Biochemist: The site on this HEAT repeat domain-containing protein from Rhodospirillales mixes aromatic and aliphatic side chains with charged ones, spread over helices and loops. How does a nanobody cover the oily parts without stranding polar groups? Here are the sequences, each numbered sequentially, with no antibody numbering scheme.

Target: MTAATLAKIATLRSGDIARRYQPSERVIKALQAAPTADGAVRALLDGDSPEATIELLAHALPKREALWWAATCVRERLPDPAPKGEVQMLDAAEEWVRKPTDEARRATYALATANGMDSPAGVVAAGVFFAGDSLAPAGQQAVPPPGHLVGVMVSNALRLSAVRREPEQARQWLARFVEIGVDIASGGSGRKREA

Starting nanobody: QVQLQESGGGLVQAGGSLRLSCAASERTENFIAVGWFRQAPGREREFLAQIFSVGGVTYYAESVKDRTTISRDNAKNTVYLEMNNLNADDTGIYFCAARSITASRGNTVTIYWGQGTQVTVSS

The predicted pose of the binder on its target:
């Protein structure tokens, strides 16, 4: 294997992902062509299918890595000047990735309810909230979130960010987000892009 | 595609109560969550409450939680907002919104907004 191993998804079978959510037709074809998530991602990369690659990686990455990816990409696409509420949400999401406590998770979602649930940062914040064990308020009987919601939020945040400001450049931004996602899947930080 | 229609707005006396309805064109269980927002004149849209489809779990903005209740009636595909002890600061346009997933788009998320209903609190 000449490219870096996608270490963060290395043990994940294509069948496991196919049962996690309802994949798009393009992703289904990639999952059928390879026995592993790593192989399916590589097939999509070879086919220059950035939307399908983003979808698959969003569901294949571990939740912390997926949400780090989303926060990184959303931050890169913030308007100038950056909306203060979105910056706060992204900072909180990144803090949760570093220290994934239940308190940090809930604090991130509270910012979304206060500052904008429909913004790309608000979608990341919802993803952080869905990454935990319960939708219910602290101290109440747990209500597990559907397991696929993190992947759905991550994919959505990236698509929203790709069309932000200059929607005619969306394909270029999706390709950039794929590069960041592959770096994170390989064990990188997503912030060491080399030209 | 998904349509949300708010009703129940109008003129209300200070100290009074209000019950708003959000009727959905689809089963409310099919959304991730349905929420209520409002926009007062000259201010940004503000979150009030939401109800998750899973478990019927509810959340409220801190500023209104002691006088606000969100609920749903699945048989009518309707989500309700009840507010008590209204004051002039509650005047504004009230919107419902639903966050939905579409499988045909690789589980794409869409947020649907209603057209809004005006609430005016007279002092």
């Amino acid at each position: 294997m000449t490219a870096a191993t996608l270490a963060k998804i290395a043990t994940l079978r294509s069948g496991d992902i196919a049962r996690r959510y309802q994949p798009s037709e393009r992703v289904i074809k990639a999952l059928q062509a390879a026995p592993t998530a790593d192989g399916a991602v590589r097939a999509l990369l070879d086919g220059d299918s950035p939307e399908a690659t983003i979808e698959l990686l969003a569901h294949a990455l571990p939740k912390r890595e997926a949400l780090w990816w989303a926060a990184t990409c959303v931050r890169e696409r913030l308007p100038d000047p950056a909306p203060k509420g979105e910056v706060q949400m992204l900072d909180a999401a990144e803090e949760w990735v570093r220290k994934p406590t239940d308190e940090a998770r809930r604090a991130t979602y509270a910012l979304a309810t206060a500052n904008g649930m429909d913004s790309p940062a608000g979608v990341v914040a919802a993803g952080v909230f869905f990454a935990g064990d319960s939708l219910a308020p602290a101290g109440q009987q747990a209500v597990p979130p559907p397991g696929h919601l993190v992947g759905v939020m991550v994919s959505n945040a990236l698509r929203l960010s790709a069309v932000r400001r200059e929607p005619e450049q969306a394909r270029q931004w999706l390709a950039r987000f794929v590069e960041i996602g592959v770096d994170i899947a390989s064990g990188g930080s997503g912030r060491k892009r080399e030209a | 595609q998904v349509q949300l229609q708010e009703s129940g707005g109008g003129l209300v006396q200070a100290g009074g109560s209000l019950r708003l309805s959000c009727a959905a064109s689809e089963r409310t269980e099919n959304f991730i969550a349905v929420g209520w927002f409002r926009q007062a004149p000259g201010r940004e849209r503000e979150f009030l409450a939401q109800i998750f489809s899973v478990g019927g779990v509810t959340y409220y903005a801190e500023s209104v939680k002691d006088r606000t209740t969100i609920s749903r009636d699945n048989a009518k595909n309707t989500v309700y907002l009840e507010m008590n002890n209204l004051n002039a600061d509650d005047t504004g346009i009230y919107f419902c919104a639903a966050r939905s997933i579409t499988a045909s788009r690789g589980n794409t998320v869409t947020i649907y907004w209603g057209q809004g209903t005006q609430v005016t609190v007279s002092s």

Structural biologist: Every structure and outcome here is a model's prediction, not a measurement. At the start, the nanobody's CDR2 lies against the target's Tyr109, Phe129, Phe130 and Leu135, its framework covers Met117, and CDR3 runs along Val152, Met153 and Asn156. Each candidate is compared with the reference, the best design so far.

Biochemist: What does isoleucine 101 to valine do in CDR3?

Structural biologist: It is predicted to be tolerated, with no real change in rank, so the reference stays. Both side chains rest on the target's Val152, suggesting that isoleucine's extra carbon adds little. The binder's Thr108 loses its hydrogen bond to the target's Arg159 at no evident cost.

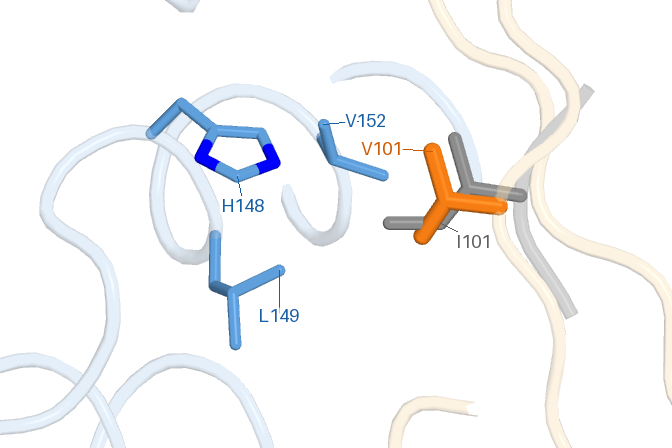
Isoleucine 101 to valine near His148, Leu149 and Val152, with the old side chain gray, the new one orange and target residues blue. Each close-up shows one of several predicted models, with close polar atoms joined by dashes; the description keeps to bonds found in a majority of the models.

Biochemist: And glutamine 50 to tryptophan, in CDR2?

Structural biologist: That candidate ranks far lower. Gln50 lies against the target's Tyr109 and hydrogen-bonds to it, whereas tryptophan yields no reliable pose. The bulky ring may not fit where the slender amide does.

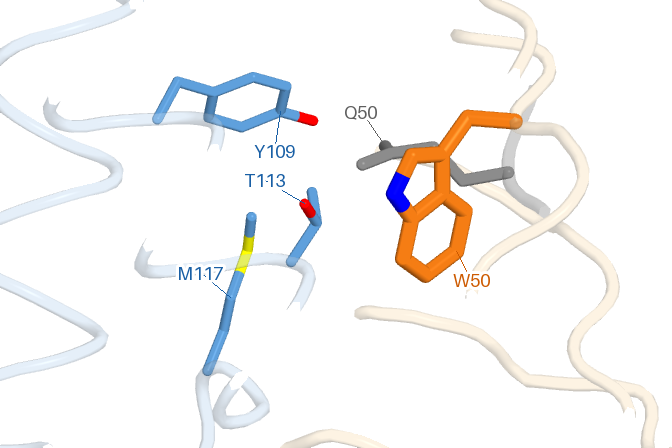
Glutamine 50 to tryptophan, with the target's Tyr109, Thr113 and Met117.

Biochemist: What about glutamine 50 to tyrosine?

Structural biologist: By the model, it is much less likely to bind. Again the complex cannot be placed with confidence. Both rings can form hydrogen bonds, so I infer that glutamine's size and geometry matter beside the target's Tyr109.

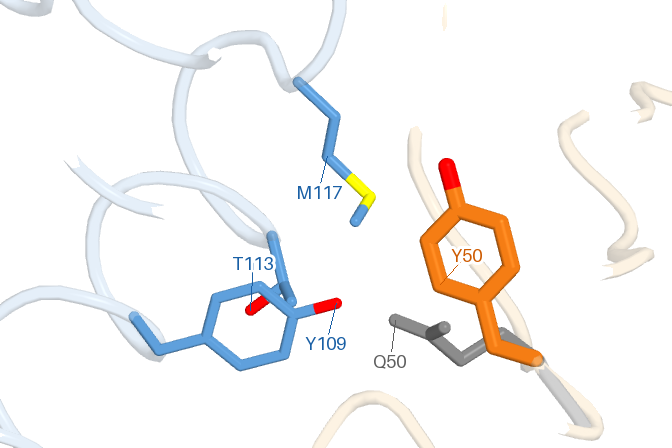
Glutamine 50 to tyrosine, laid onto the reference pose beside the target's Tyr109, Thr113 and Met117.

Biochemist: How does tyrosine 59 to tryptophan fare, also in CDR2?

Structural biologist: It ranks higher and becomes the reference. Tyr59 hydrogen-bonds to the target's Arg106 and the backbone of Leu135 and Ala136, and touches Phe129, Leu135 and Pro137. Trp59 keeps Phe129 but otherwise settles against helical Tyr109, Ala110 and Thr113. Its broader ring plausibly buries enough surface to outweigh those bonds and other losses, including the salt bridge from the binder's Arg45 to the target's Asp118.

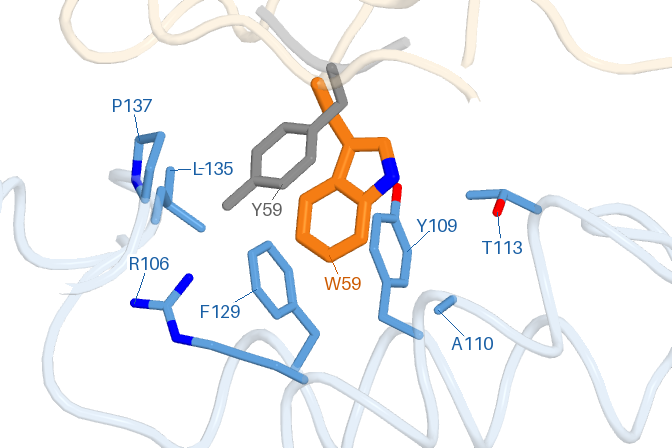
Tyrosine 59 to tryptophan among the target's Arg106, Tyr109, Ala110, Thr113, Phe129, Leu135 and Pro137.

Biochemist: With Trp59 in place, what of alanine 103 to glutamine in CDR3?

Structural biologist: The rank hardly moves, and Ala103 stays. Either residue touches the target's Gln22, and the added amide finds no hydrogen-bond partner there. The binder's Asn107 also slips off the target's Val152.

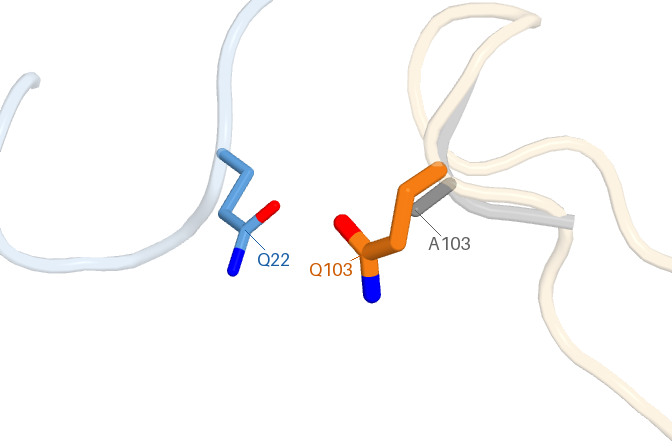
Alanine 103 to glutamine beside the target's Gln22.

Biochemist: Back in CDR2, what happens with phenylalanine 52 to glutamate?

Structural biologist: It is predicted to be severely damaging. Phe52 nestles among the target's Tyr109, Phe129, Phe130 and Leu135, while glutamate gives no trustworthy pose. Losing the ring and stripping water from a carboxylate in that oily cluster are both likely to be costly.

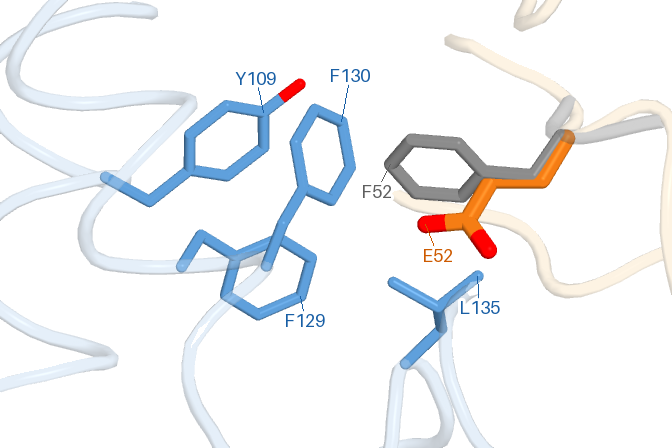
Phenylalanine 52 to glutamate, overlaid on the reference pose with the target's Tyr109, Phe129, Phe130 and Leu135.

Biochemist: And glycine 55 to aspartate, in the same loop?

Structural biologist: This one ranks far lower. Gly55 only grazes the target's Val143, whereas aspartate presses against it. Neighbors shift too: the binder's Trp59 leaves the target's Ala110 and gains a hydrogen bond to the Leu135 backbone, and the binder's Phe47 leaves the target's Met117. A charge suits valine poorly, and the loop may need glycine's backbone freedom.

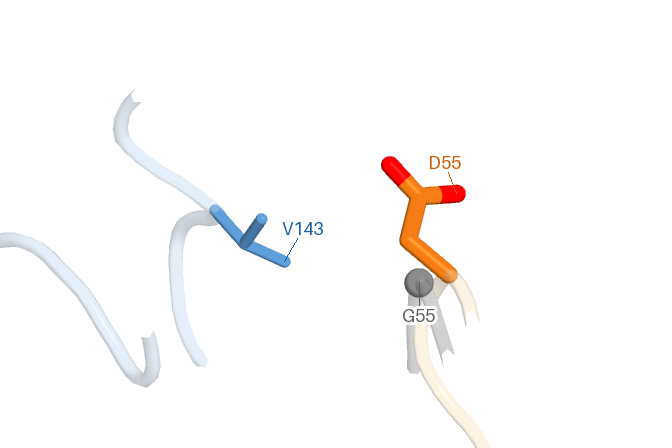
Glycine 55 to aspartate next to the target's Val143.

Biochemist: What does asparagine 107 to leucine do in CDR3?

Structural biologist: It makes binding less likely, by the model. Asn107 touches the target's Val152, hydrogen-bonds to the backbone of Gln22, and bonds through its own backbone to Asn156. Leucine keeps Val152 and adds Tyr21 but loses both bonds. The extra nonpolar contact apparently cannot replace that polar anchoring.

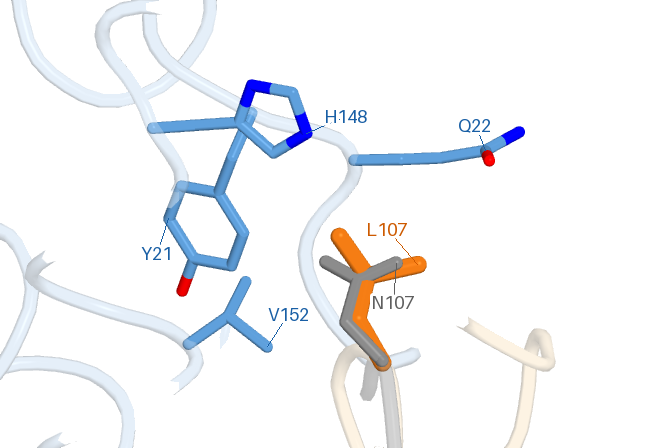
Asparagine 107 to leucine, with the target's Tyr21, Gln22, His148 and Val152.

Biochemist: How about phenylalanine 52 to leucine?

Structural biologist: The candidate ranks far lower, and no dependable pose emerges. Since leucine and glutamate both fare so badly, charge cannot be the whole explanation. The target's cluster of Tyr109, Phe129, Phe130 and Leu135 seems to need a broad, flat ring.

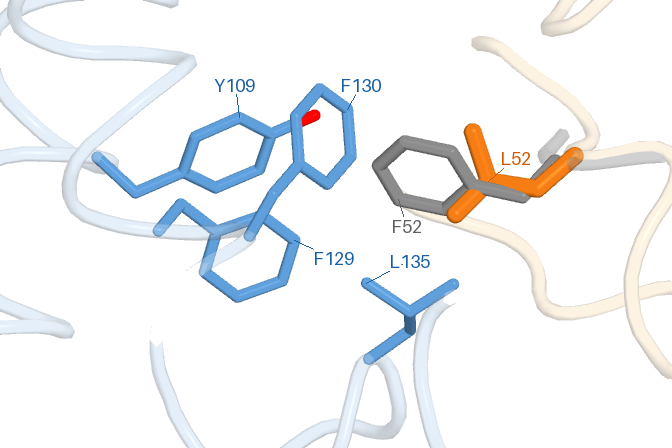
Phenylalanine 52 to leucine amid the target's Tyr109, Phe129, Phe130 and Leu135.

Biochemist: And valine 54 to glutamate, in CDR2?

Structural biologist: That is predicted to be tolerated, ranking level with the reference, which keeps valine. Val54 touches the target's Pro146, and glutamate touches both Pro146 and Leu135, while the binder's Ile32 regains the target's Phe130. Perhaps glutamate's carbons lie on the surface while its charge stays in water.

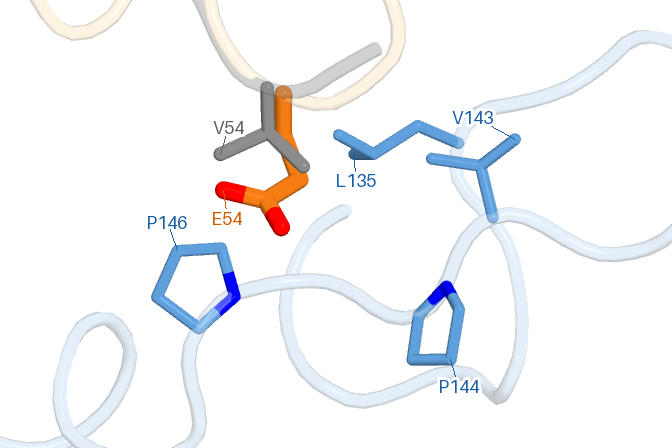
Valine 54 to glutamate near the target's Leu135, Val143, Pro144 and Pro146.

Biochemist: What comes of valine 57 to methionine, further along that loop?

Structural biologist: It ranks lower. Both residues meet the target's Leu135, Ala136 and Val143, so the contacts do not explain the drop. A compact, branched side chain may cover this patch with less loss of freedom than a long, flexible one.

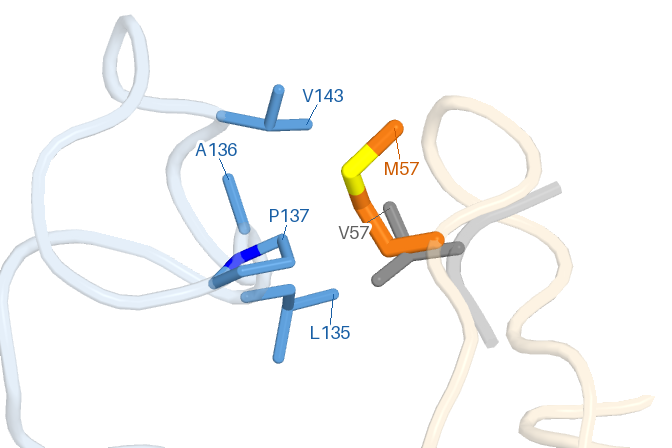
Valine 57 to methionine against the target's Leu135, Ala136, Pro137 and Val143.

Biochemist: In CDR3, what about arginine 99 to phenylalanine?

Structural biologist: The model finds it far less likely to bind. Arg99 hydrogen-bonds to the backbone of the target's Met117. Phenylalanine instead contacts Met117, Phe130 and Met153, while the binder's Phe47 comes off the target's Met117 and Trp59 comes off Ala110. I infer that the ring sacrifices a useful bond and disturbs the surrounding fit.

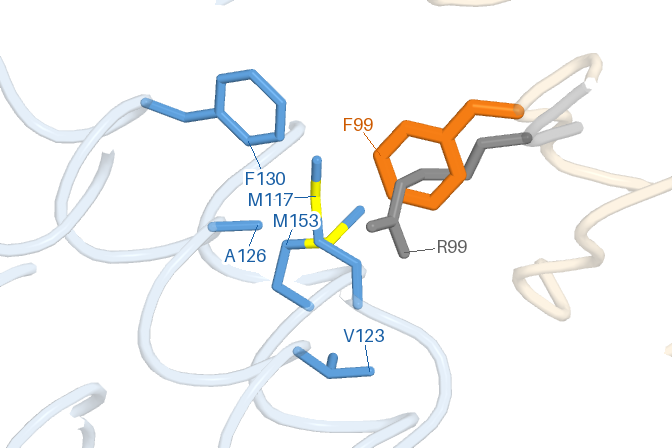
Arginine 99 to phenylalanine, with the target's Met117, Val123, Ala126, Phe130 and Met153.

Biochemist: And tryptophan 59 to phenylalanine?

Structural biologist: That substitution is predicted to be highly damaging. Of the target's Tyr109, Ala110, Thr113 and Phe129, the smaller ring retains only Tyr109. It offers neither tryptophan's breadth nor the original tyrosine's hydroxyl, so being aromatic seems insufficient here.

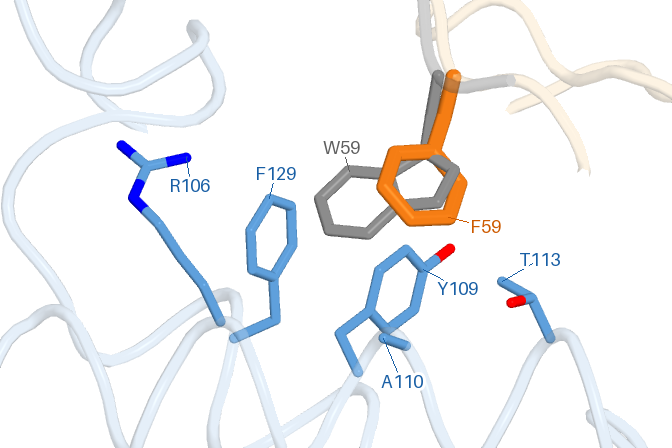
Tryptophan 59 to phenylalanine beside the target's Arg106, Tyr109, Ala110, Thr113 and Phe129.

Biochemist: How does glycine 55 to asparagine compare?

Structural biologist: It ranks lower than the reference, a smaller drop than with aspartate. Asparagine also presses on the target's Val143, which glycine merely brushes, and the binder's Val54 moves onto it too. Together, the two candidates suggest that a polar side chain is unwelcome here and a negative charge more so.

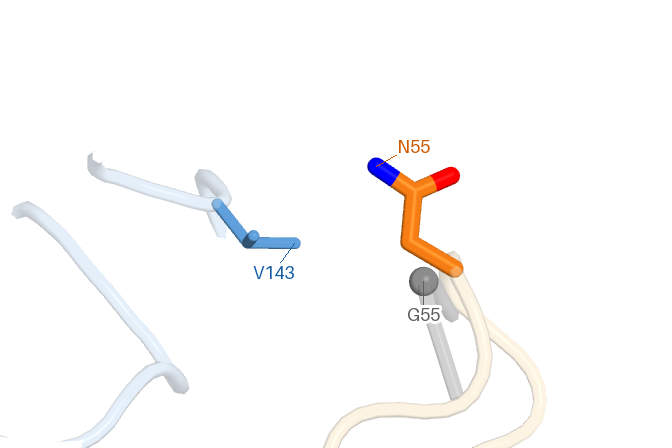
Glycine 55 to asparagine next to the target's Val143.

Biochemist: What of asparagine 107 to glutamine?

Structural biologist: It is predicted to be advantageous and becomes the reference, alongside Trp59. Glutamine preserves asparagine's hydrogen bonds to the target's Gln22 backbone and Asn156, stays on Val152, and adds packing against Tyr21 and Gln22. The backbone of the binder's Arg105 also gains a bond to the target's Arg159. Leucine reaches Tyr21 too, so the benefit probably lies in adding reach while keeping the amide.

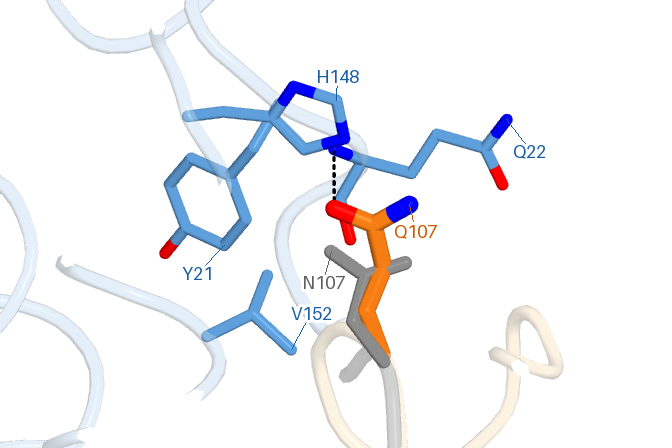
Asparagine 107 to glutamine, with the target's Tyr21, Gln22, His148 and Val152.

Biochemist: In CDR1, what does isoleucine 32 to valine do?

Structural biologist: It ranks about the same, and Ile32 stays. Isoleucine contacts the target's Phe130 and Leu149, while valine just skims Phe130, so that packing seems to contribute little. The binder's Arg99 also loses its bond to the target's Met117 backbone, which cautions against blaming that bond alone for the result with Phe99.

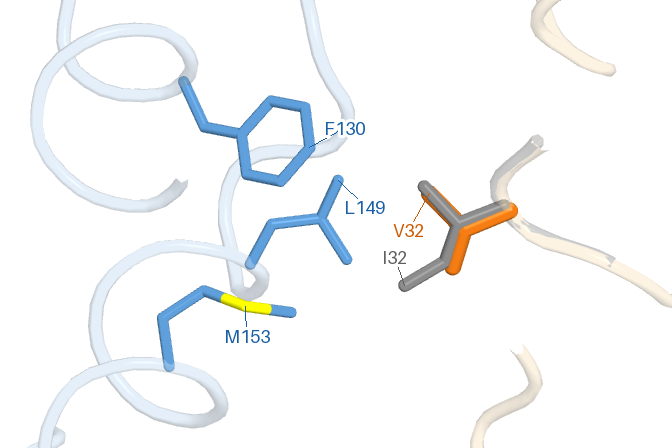
Isoleucine 32 to valine near the target's Phe130, Leu149 and Met153.

Biochemist: And arginine 105 to tyrosine, in CDR3?

Structural biologist: By the model it is less likely to bind, so the reference stands. Arg105 forms a salt bridge with the target's Glu51 and a backbone hydrogen bond to Arg159. Tyrosine loses both and only brushes Ser24, Glu55 and Arg159. Those interactions appear to outweigh any repulsion between the two arginines.

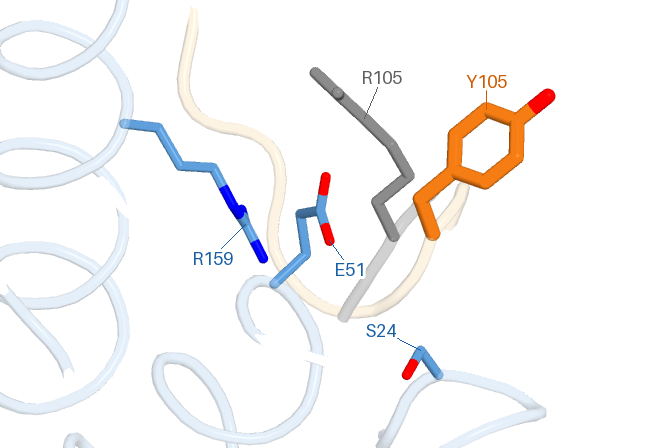
Arginine 105 to tyrosine, with the target's Ser24, Glu51 and Arg159.

Biochemist: Which design comes out best overall?

Structural biologist: The one carrying tyrosine 59 to tryptophan and asparagine 107 to glutamine. It ranks far higher than the start and has a confidently predicted interface, though whether it really binds is unknown.

Final nanobody: QVQLQESGGGLVQAGGSLRLSCAASERTENFIAVGWFRQAPGREREFLAQIFSVGGVTWYAESVKDRTTISRDNAKNTVYLEMNNLNADDTGIYFCAARSITASRGQTVTIYWGQGTQVTVSS

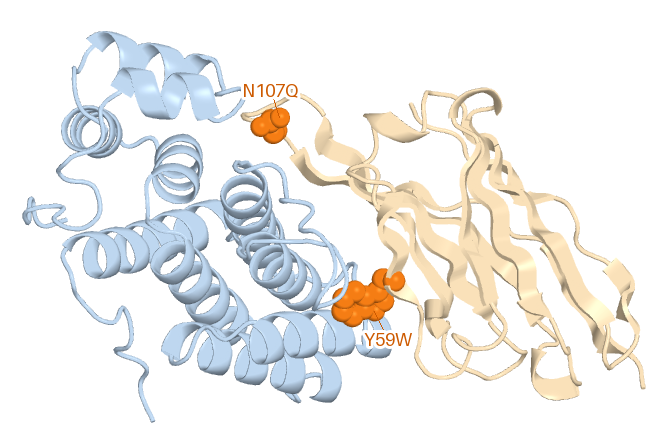
The whole final complex, with the target pale blue, the binder pale orange and the side chains that differ from the start as orange spheres.

Biochemist: So what does this target want from a binder?

Structural biologist: In CDR2, the predictions favor an aromatic ring at 52 within the target's Tyr109, Phe129, Phe130 and Leu135 cluster, broad tryptophan at 59 against the Tyr109 helix, and slender glutamine at 50 bonding to Tyr109. Compact valine suits 57 and glycine suits 55. In CDR3, they favor arginine at 99 by the target's Met117 backbone, arginine at 105 paired with Glu51, and a long amide at 107 that reaches Tyr21 while bonding to the Gln22 backbone. Binder positions 32, 54, 101 and 103 each accept the substitution tried, without gain.

The predictions argue against bulky rings at 50, leucine or glutamate at 52, aspartate or asparagine at 55, methionine at 57 and phenylalanine at 59. They also disfavor trading the polar side chains at 99, 105 and 107 for more hydrophobic ones, even where that adds contact.